Nanobody variants against a bacteriocin immunity protein

The target was a bacteriocin immunity protein from Lactobacillales: MVKISKESQLIEEISGLIDNSNISTQELEILSNAKNKLEQKKYTPKVIAELKSDLAPLARNLSLSKDVVSFYARLSQEFIDRGQRGMWIFPTR

The starting nanobody, numbered sequentially, was: ELQLVESGGGLVQAGGSLTVSCAASGFAGIRYIMGWSRQAPGKERELVAMINTNGGTNYADTVEGRFTISRDNAKNTLYLQMNSLKPEDTAMYYCVAYIVGRRTARVPSWNYWGQGTQVTVSG

Predicted complex (target, then binder):
């Protein structure tokens, strides 16, 4: 029996952005740092909050790459519309 | 085991050119993105150039047009050609490898850093 954890889904999505997208040097560092924290089992809601905070200046300056814009938008909407305190997941695509 | 060793740093006059190199060892069979990060005194680290697994490159705005990253796959060596150097390019330059995929027993860390090579631009 394999349950795809919410943390694992986030790690896989970040990995795909890093490997398969044409991202900026700033985006690579931000995403890699978030992935590292998730791999170390840091508290996922805190990692998500920090990731959003790190990406926000790039979003405001219209500096996010196309794929990261989509990721950032989903990250922001899921955090606002959460029904689970302390647990964040991306919707199944 | 997994190791990155930089070389080629030194003192150069403003407007000059310099190439730094990074030899990677132990990474056979591992997918990774390589790049160059720098840290000037009193400043945060800045990733200035990267080359992804497909060979695509990207640069920080601060160096675009002046720096060129390249990779010699046969020698497992990463290069950064720095042209039109400015005093603000003075920094310790680190070779960085970002592991793409999952961590394993062989690859216990998410990223790997070299010891750095000092680049000093006078004038």
């Amino acid at each position: 029996m394999v349950k795809i954890s919410k943390e694992s889904q986030l790690i896989e999505e970040i990995s795909g952005l890093i490997d398969n997208s044409n991202i900026s040097t700033q985006e690579l560092e931000i995403l890699s740092n978030a992935k590292n924290k998730l791999e170390q089992k840091k508290y996922t809601p805190k990692v998500i909050a920090e990731l959003k905070s790190d990406l926000a200046p790039l979003a405001r300056n219209l500096s996010l790459s196309k794929d990261v814009v989509s990721f950032y938008a989903r990250l922001s909407q899921e955090f606002i519309d959460r029904g689970q305190r302390g647990m964040w997941i991306f919707p199944t695509r | 085991e997994l190791q990155l060793v930089e070389s080629g740093g030194g003192l150069v006059q403003a407007g000059g050119s310099l190439t730094v190199s990074c030899a990677a060892s132990g990474f056979a069979g591992i997918r990774y993105i390589m790049g160059w990060s720098r840290q000037a005194p009193g400043k945060e680290r800045e990733l200035v150039a990267m080359i992804n697994t497909n060979g695509g490159t990207n640069y920080a705005d601060t160096v675009e047009g002046r720096f060129t990253i390249s990779r010699d796959n046969a020698k497992n060596t990463l290069y950064l050609q720095m042209n039109s150097l400015k005093p603000e390019d003075t920094a310790m330059y680190y070779c960085v490898a970002y592991i793409v995929g999952r961590r394993t027993a062989r690859v216990p860390s998410w990223n790997y850093w070299g010891q750095g090579t000092q680049v000093t631009v006078s004038g």

All structures and outcomes here were computed predictions, and none was measured in an experiment.

The first mutant, V100H in CDR3, came out behind the starting design in the prediction. A small branched hydrophobe became a larger, polar ring, but neither design had a reliable binding position, so contacts could not explain the result. The start remained the reference, meaning the best design so far, on which each mutant was built.

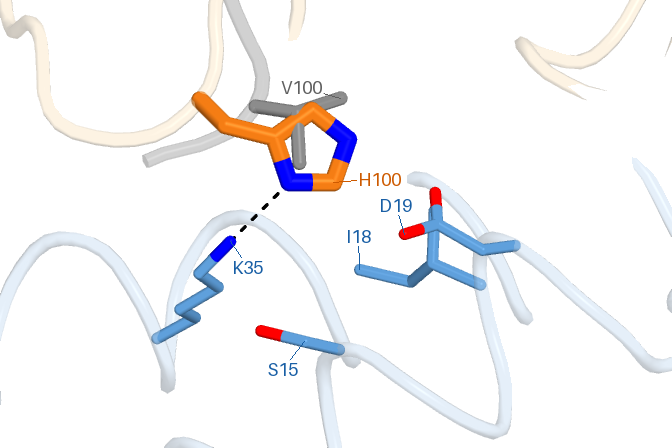
V100H near target Ser15, Ile18, Asp19 and Lys35, with the old binder overlaid on the new pose, the old side chain gray, the new one orange and target residues blue. Here and below, any dashes link polar atoms that lie close in one sampled model; some don't hold up in repeat predictions, and the text doesn't count them.

With T53Q/Y98G/R103S, predicted affinity decreased. The edits lengthened a polar side chain in CDR2 and stripped an aromatic ring and a positive charge from CDR3. The binder's placement stayed uncertain, and no single edit could be blamed.

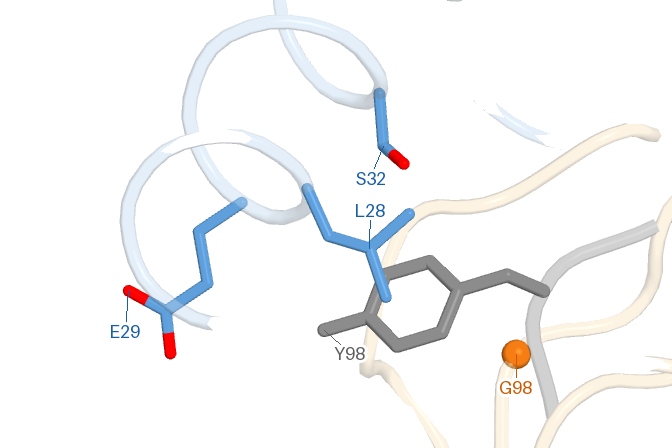
Y98G beside target Leu28, Glu29 and Ser32.

Y98K/R102N/W110L underperformed in silico. CDR3 gave up two aromatic rings, and a positive charge moved from position 102 to 98. There was no dependable interface from which to read a cause.

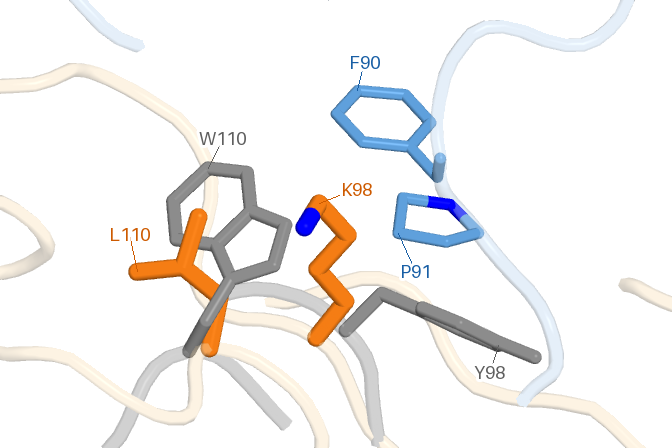
Y98K/W110L with target Phe90 and Pro91, the old binder superimposed on the new pose.

For R31H/M50L/G101D, computed binding went down. CDR1 lost an arginine, CDR2 traded methionine for branched leucine, and a flexible CDR3 glycine became an acidic aspartate. With the docking unresolved, the effects of charge and shape could not be separated.

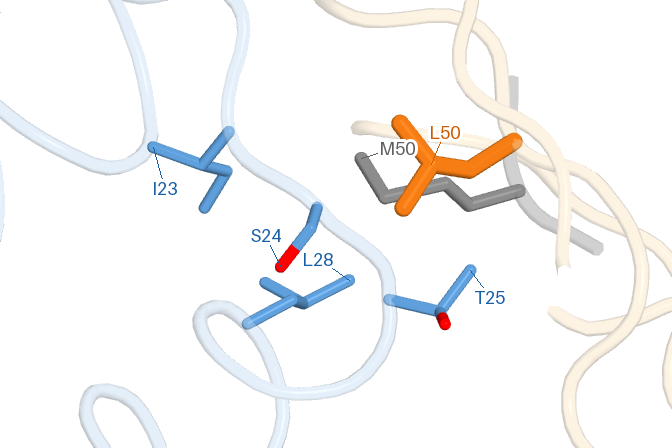
M50L near target Ile23, Ser24, Thr25 and Leu28.

N58L fell behind the reference in the prediction. Leucine is about the size of asparagine, but its side chain cannot form hydrogen bonds. Polarity may therefore have mattered at this CDR2 position, although neither model offered trustworthy contacts.

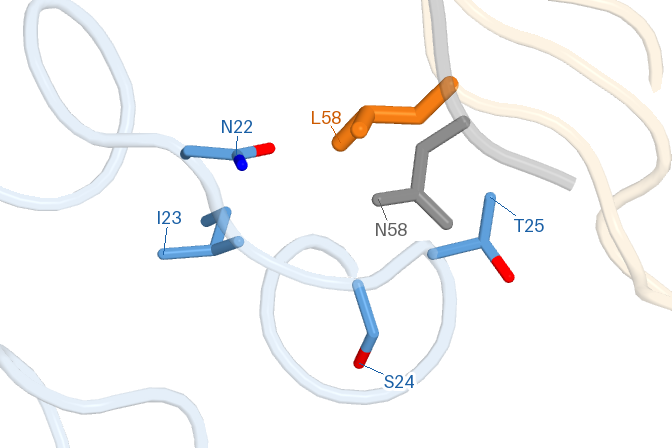
N58L alongside target Asn22, Ile23, Ser24 and Thr25.

Predicted affinity decreased with I33F in CDR1. The side chain stayed hydrophobic but became a bulky, flat ring. A poorer fit was plausible, but the binder's position was too uncertain to show it.

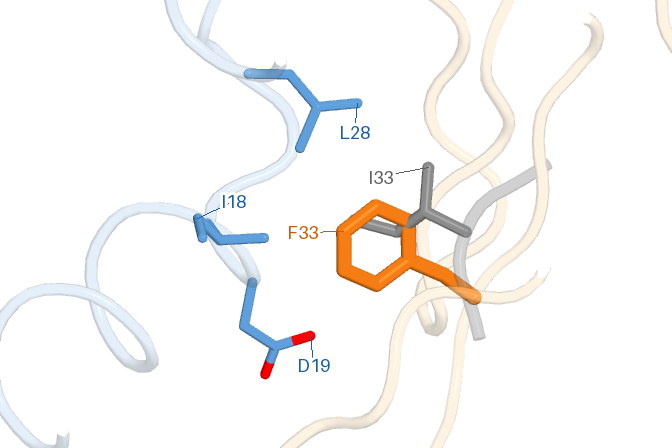
I33F with target Ile18, Asp19 and Leu28.

N54Y/Y98R/W110Q underperformed the reference in silico. It added an aromatic ring to CDR2 and replaced two in CDR3 with long polar side chains, one of them charged. Again no settled interface explained the outcome, and the starting sequence was retained.

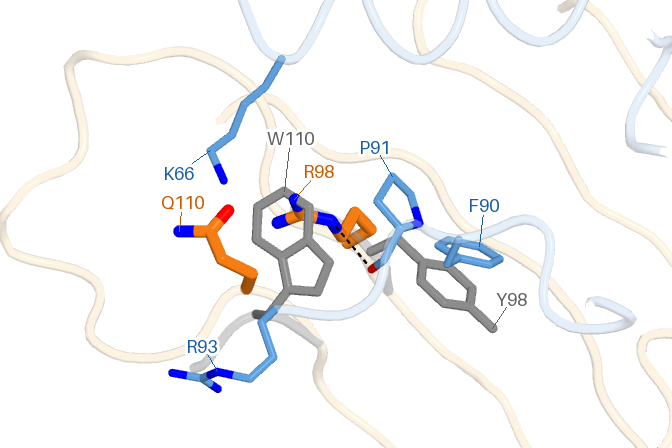
Y98R/W110Q with target Lys66, Phe90, Pro91 and Arg93, the old binder overlaid on the new pose.

R103I came out ahead in the prediction. The nanobody now took up a well-defined position, with Ile103 in CDR3 resting against target Glu39 and hydrogen bonding to it through the binder's backbone. Arginine might seem the natural partner for glutamate, but glutamate also has a nonpolar stem, and a compact hydrophobe lying along it may have steadied the loop. R103I was carried forward into the new reference.

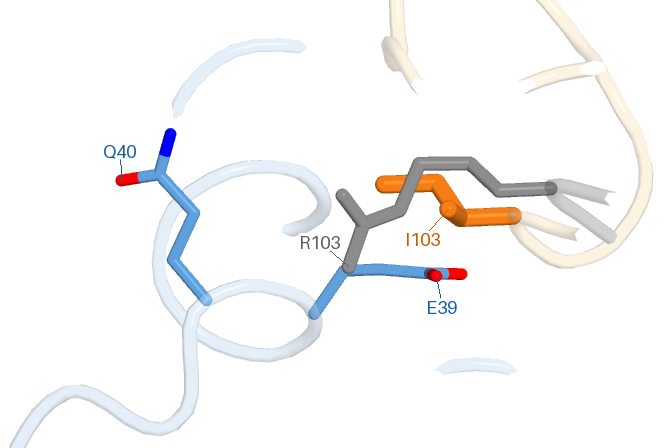
R103I beside target Glu39 and Gln40.

With I103P, computed binding went down sharply. The reference's Ile103 had held target Glu39 through both side chain and backbone, whereas the mutant could no longer be placed reliably. Proline has no backbone NH to donate and restricts the shape of a loop, and either property could have undone that contact.

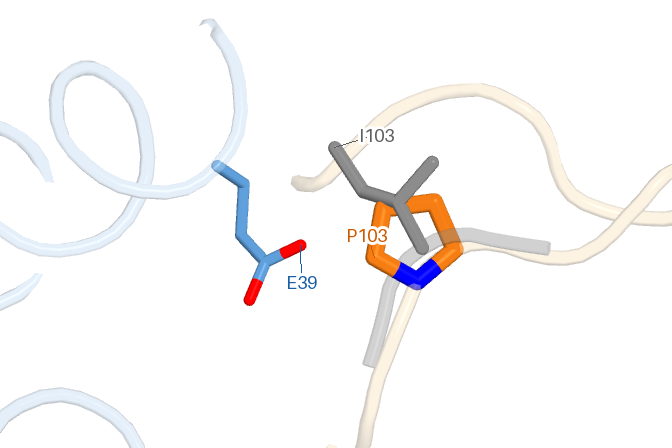
I103P next to target Glu39.

Y98T came out far behind in the prediction. In the reference, Tyr98 of CDR3 lay against target Leu28 and Ser32, a helical turn apart, but with threonine the whole placement became uncertain. Threonine keeps a hydroxyl and lacks the ring, which suggested that a broad aromatic surface was what suited this patch. The earlier mutants with glycine, lysine or arginine here were consistent with that reading, though they carried other edits too.

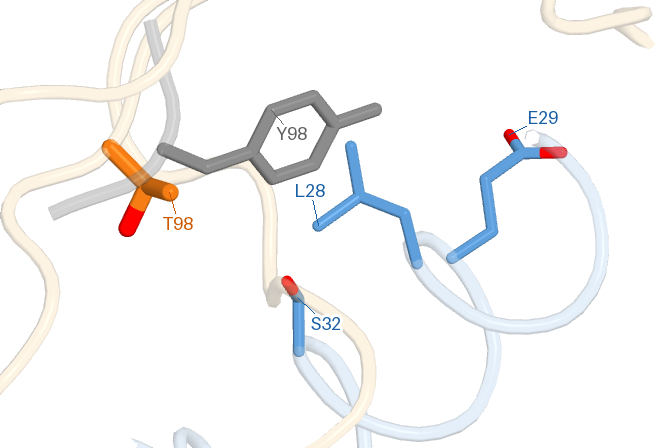
Y98T near target Leu28, Glu29 and Ser32, with the mutant overlaid on the earlier design's pose.

For W110S, predicted affinity increased greatly. Trp110 in CDR3 had only leaned on target Asn36. Ser110 preserved that contact and added hydrogen bonds to target Lys35 and Glu39. This part of the helix is polar and charged, and a small hydroxyl probably found partners that the bulky indole could not. The reference now carried R103I/W110S.

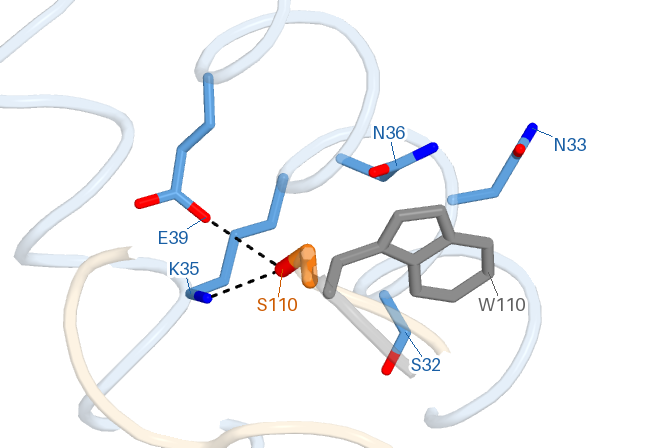
W110S among target Ser32, Asn33, Lys35, Asn36 and Glu39.

I103P, tried on this updated reference, underperformed in silico. Binder Pro103 still sat against target Glu39, but the backbone hydrogen bond was gone, as expected for a residue without an NH. Neighboring Arg102 also lost its packing against target Ile11. This time the complex stayed well defined, perhaps because binder Ser110 provided additional anchoring.

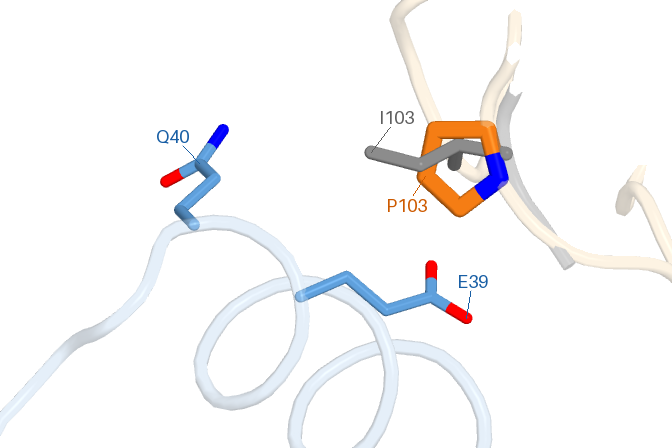
I103P with target Glu39 and Gln40.

R102E sent computed binding steeply down. Arg102 in CDR3 had hydrogen bonded to the backbone and side chain of target Ser8, lain against Ile11 and formed a salt bridge with Glu12. Glu102 did none of this and merely grazed target Glu39. The shorter, negative side chain probably lacked the reach and was repelled by the nearby target glutamates.

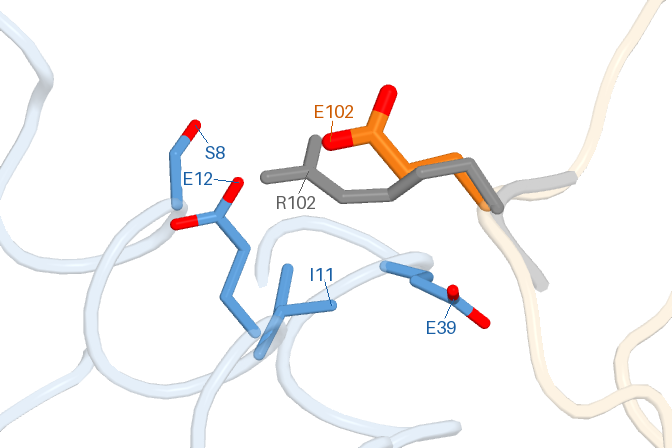
R102E near target Ser8, Ile11, Glu12 and Glu39.

The mutant T53S/I103P/T104S finished far behind in the prediction. Thr53 in CDR2 had hydrogen bonded to target Asp19, while Ser53 made no lasting contact despite keeping a hydroxyl. Binder Pro103 again touched target Glu39 without the backbone bond, and position 104 had no consistent partner before or after. The binder also moved on the target, so the loss could not be assigned to one edit.

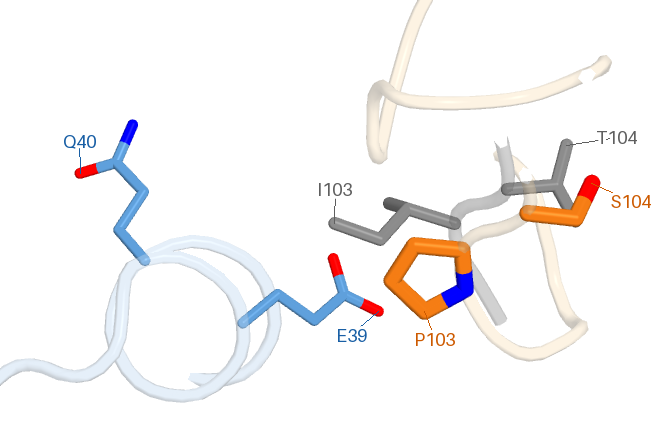
I103P/T104S beside target Glu39 and Gln40.

R102G/S109P/S110W brought a large decrease in predicted affinity. Binder Gly102 gave up the arginine's contacts with target Ser8, Ile11 and Glu12, and Pro109 lost the serine's light touch on target Asn36 and Gln40. Trp110 pressed against target Asn36 and Glu39 but lacked the hydrogen bonds of Ser110. Backbone bonds from binder Val100, Gly101 and Ile103 to target Ser15, Lys35 and Glu39, respectively, also disappeared, suggesting that the edits together had unseated much of CDR3.

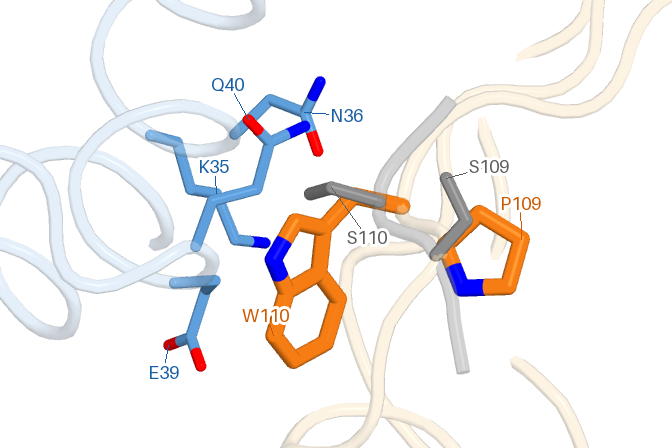
S109P/S110W with target Lys35, Asn36, Glu39 and Gln40.

N58Q underperformed in silico by a wide margin. Asn58 in CDR2 had hydrogen bonded to the backbone of target Ile23. In the mutant the binder was repositioned, and Gln58 only brushed target Val2, Lys3 and Ile4. Framework Leu47 lost its backbone bond to target Thr25 and its packing against Glu29, while binder Arg102 came away from target Ile11. Glutamine has the same amide on a chain one carbon longer, so this result and N58L together implied that both length and polarity mattered.

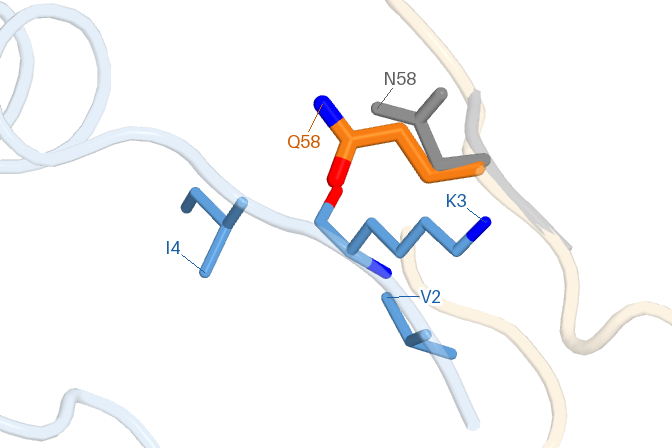
N58Q with target Val2, Lys3 and Ile4, the old binder superimposed on the new pose.

With M50H/T53N/S110N, computed binding went up. Met50 in CDR2 had rested on target Thr25 and Leu28. His50 kept those contacts, reached target Ile23 and hydrogen bonded to its backbone, as a ring with polar nitrogens can. Binder Asn53 retained a hydrogen bond to target Asp19 and added a bond between their backbones. In CDR3, Asn110 kept the bond to target Lys35, exchanged the one to Glu39 for one to the Ser32 backbone, and lay against Lys35 and Asn36.

Elsewhere, binder Arg31 settled against target Asp19, and binder Asn52 and Asn54 gained bonds to the backbones of target Ser21 and Asn20, respectively, although Leu47 lost its backbone bond to target Thr25. CDR2 appeared to fit the target's loop more closely, but no edit was tested alone. All three passed into the reference.

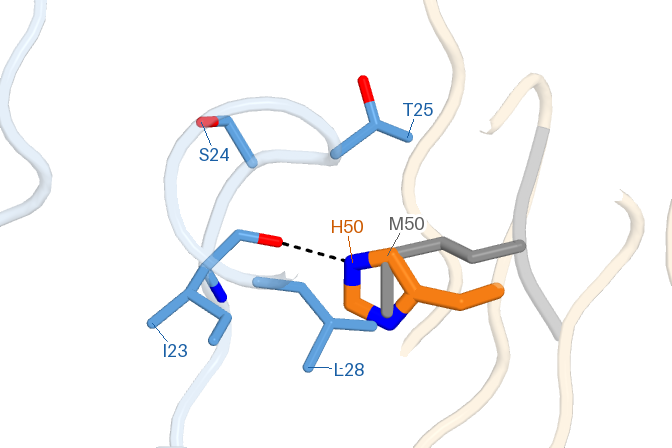
M50H near target Ile23, Ser24, Thr25 and Leu28.

H50M/R102S/I103R landed far behind in the prediction. Binder Met50 still covered target Ile23, Thr25 and Leu28 but lacked the histidine's hydrogen bond. Ser102 lost the arginine's hold on target Ser8 and Ile11, and Arg103 made no stable contact with target Glu39 despite their opposite charges. Packing of binder Arg31 on target Asp19 and of binder Ile33 on target Leu28 also vanished, along with the backbone bond from Gly101 to target Lys35. Any of the edits could have contributed.

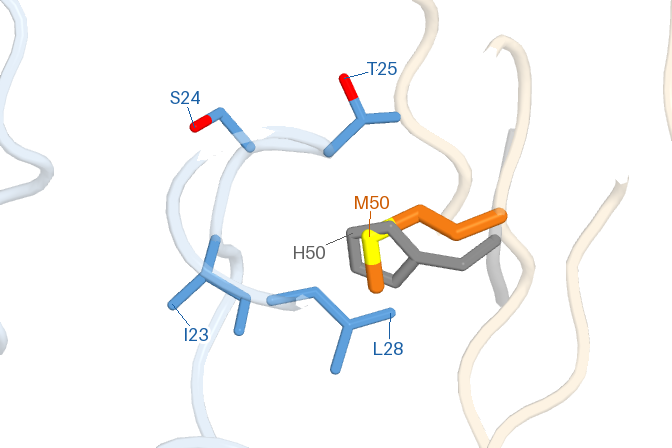
H50M beside target Ile23, Ser24, Thr25 and Leu28.

For H50A/N53Y/R102I, predicted affinity decreased greatly. In the reference, His50 had engaged target Ile23, Thr25 and Leu28, Asn53 had bonded to target Asp19, and Arg102 had reached target Ser8 and Ile11. With a tiny side chain, a bulky ring and an uncharged hydrophobe in their places, the binder had no reliable position. Disturbing these separate anchors at once was the likely cause, though their individual shares were unknown.

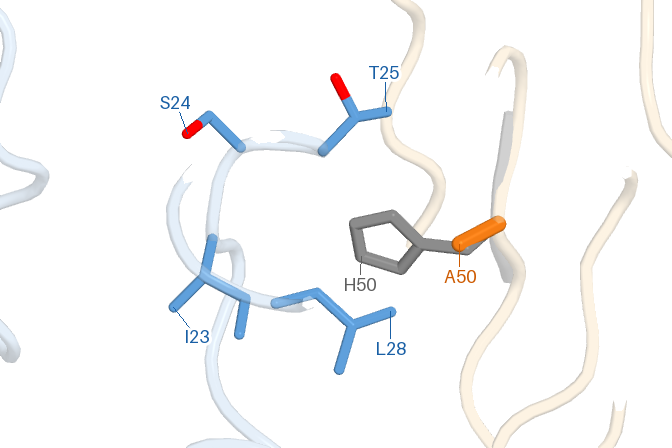
H50A near target Ile23, Ser24, Thr25 and Leu28, with the mutant overlaid on the earlier design's pose.

The best design overall carried M50H/T53N/R103I/W110N relative to the start. It came out far ahead of the start in the prediction, with a confidently modelled interface.

Its sequence was: ELQLVESGGGLVQAGGSLTVSCAASGFAGIRYIMGWSRQAPGKERELVAHINNNGGTNYADTVEGRFTISRDNAKNTLYLQMNSLKPEDTAMYYCVAYIVGRITARVPSNNYWGQGTQVTVSG

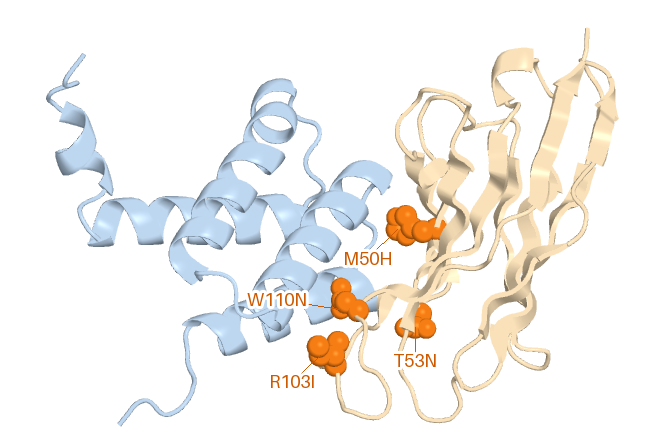
The whole final complex, with the target pale blue, the binder pale orange and the side chains that differ from the start shown as orange spheres.

Against this target, the predictions favored a CDR3 that engaged the helices through both side chains and backbone. Single edits supported an aromatic ring at binder position 98 against target Leu28 and Ser32, a long, positive arginine at 102 reaching Ser8 and Ile11, and isoleucine at 103 against Glu39. Position 110 did best with a small polar side chain, serine or asparagine, bonded to target Lys35. Backbone bonds from binder Ile99 and Gly101 to target Lys35, Val100 to Ser15 and Ile103 to Glu39 accompanied these contacts, as did a bond from binder Asn111 to target Ser32.

Along target Asp19 to Ile23, the predictions favored compact polar CDR2 residues able to hydrogen bond with exposed backbone: histidine at 50 and asparagines at 52, 53, 54 and 58, with only 58 tested alone. Around them, binder Arg31 formed a salt bridge with target Asp19, and hydrophobic Ile33 and Leu47 of the binder covered target Leu28. The changes to avoid, by these predictions, were proline or arginine at 103, a negative charge at 102, loss of the ring at 98, tryptophan at 110, phenylalanine at 33, histidine at 100, and a longer or nonpolar side chain at 58.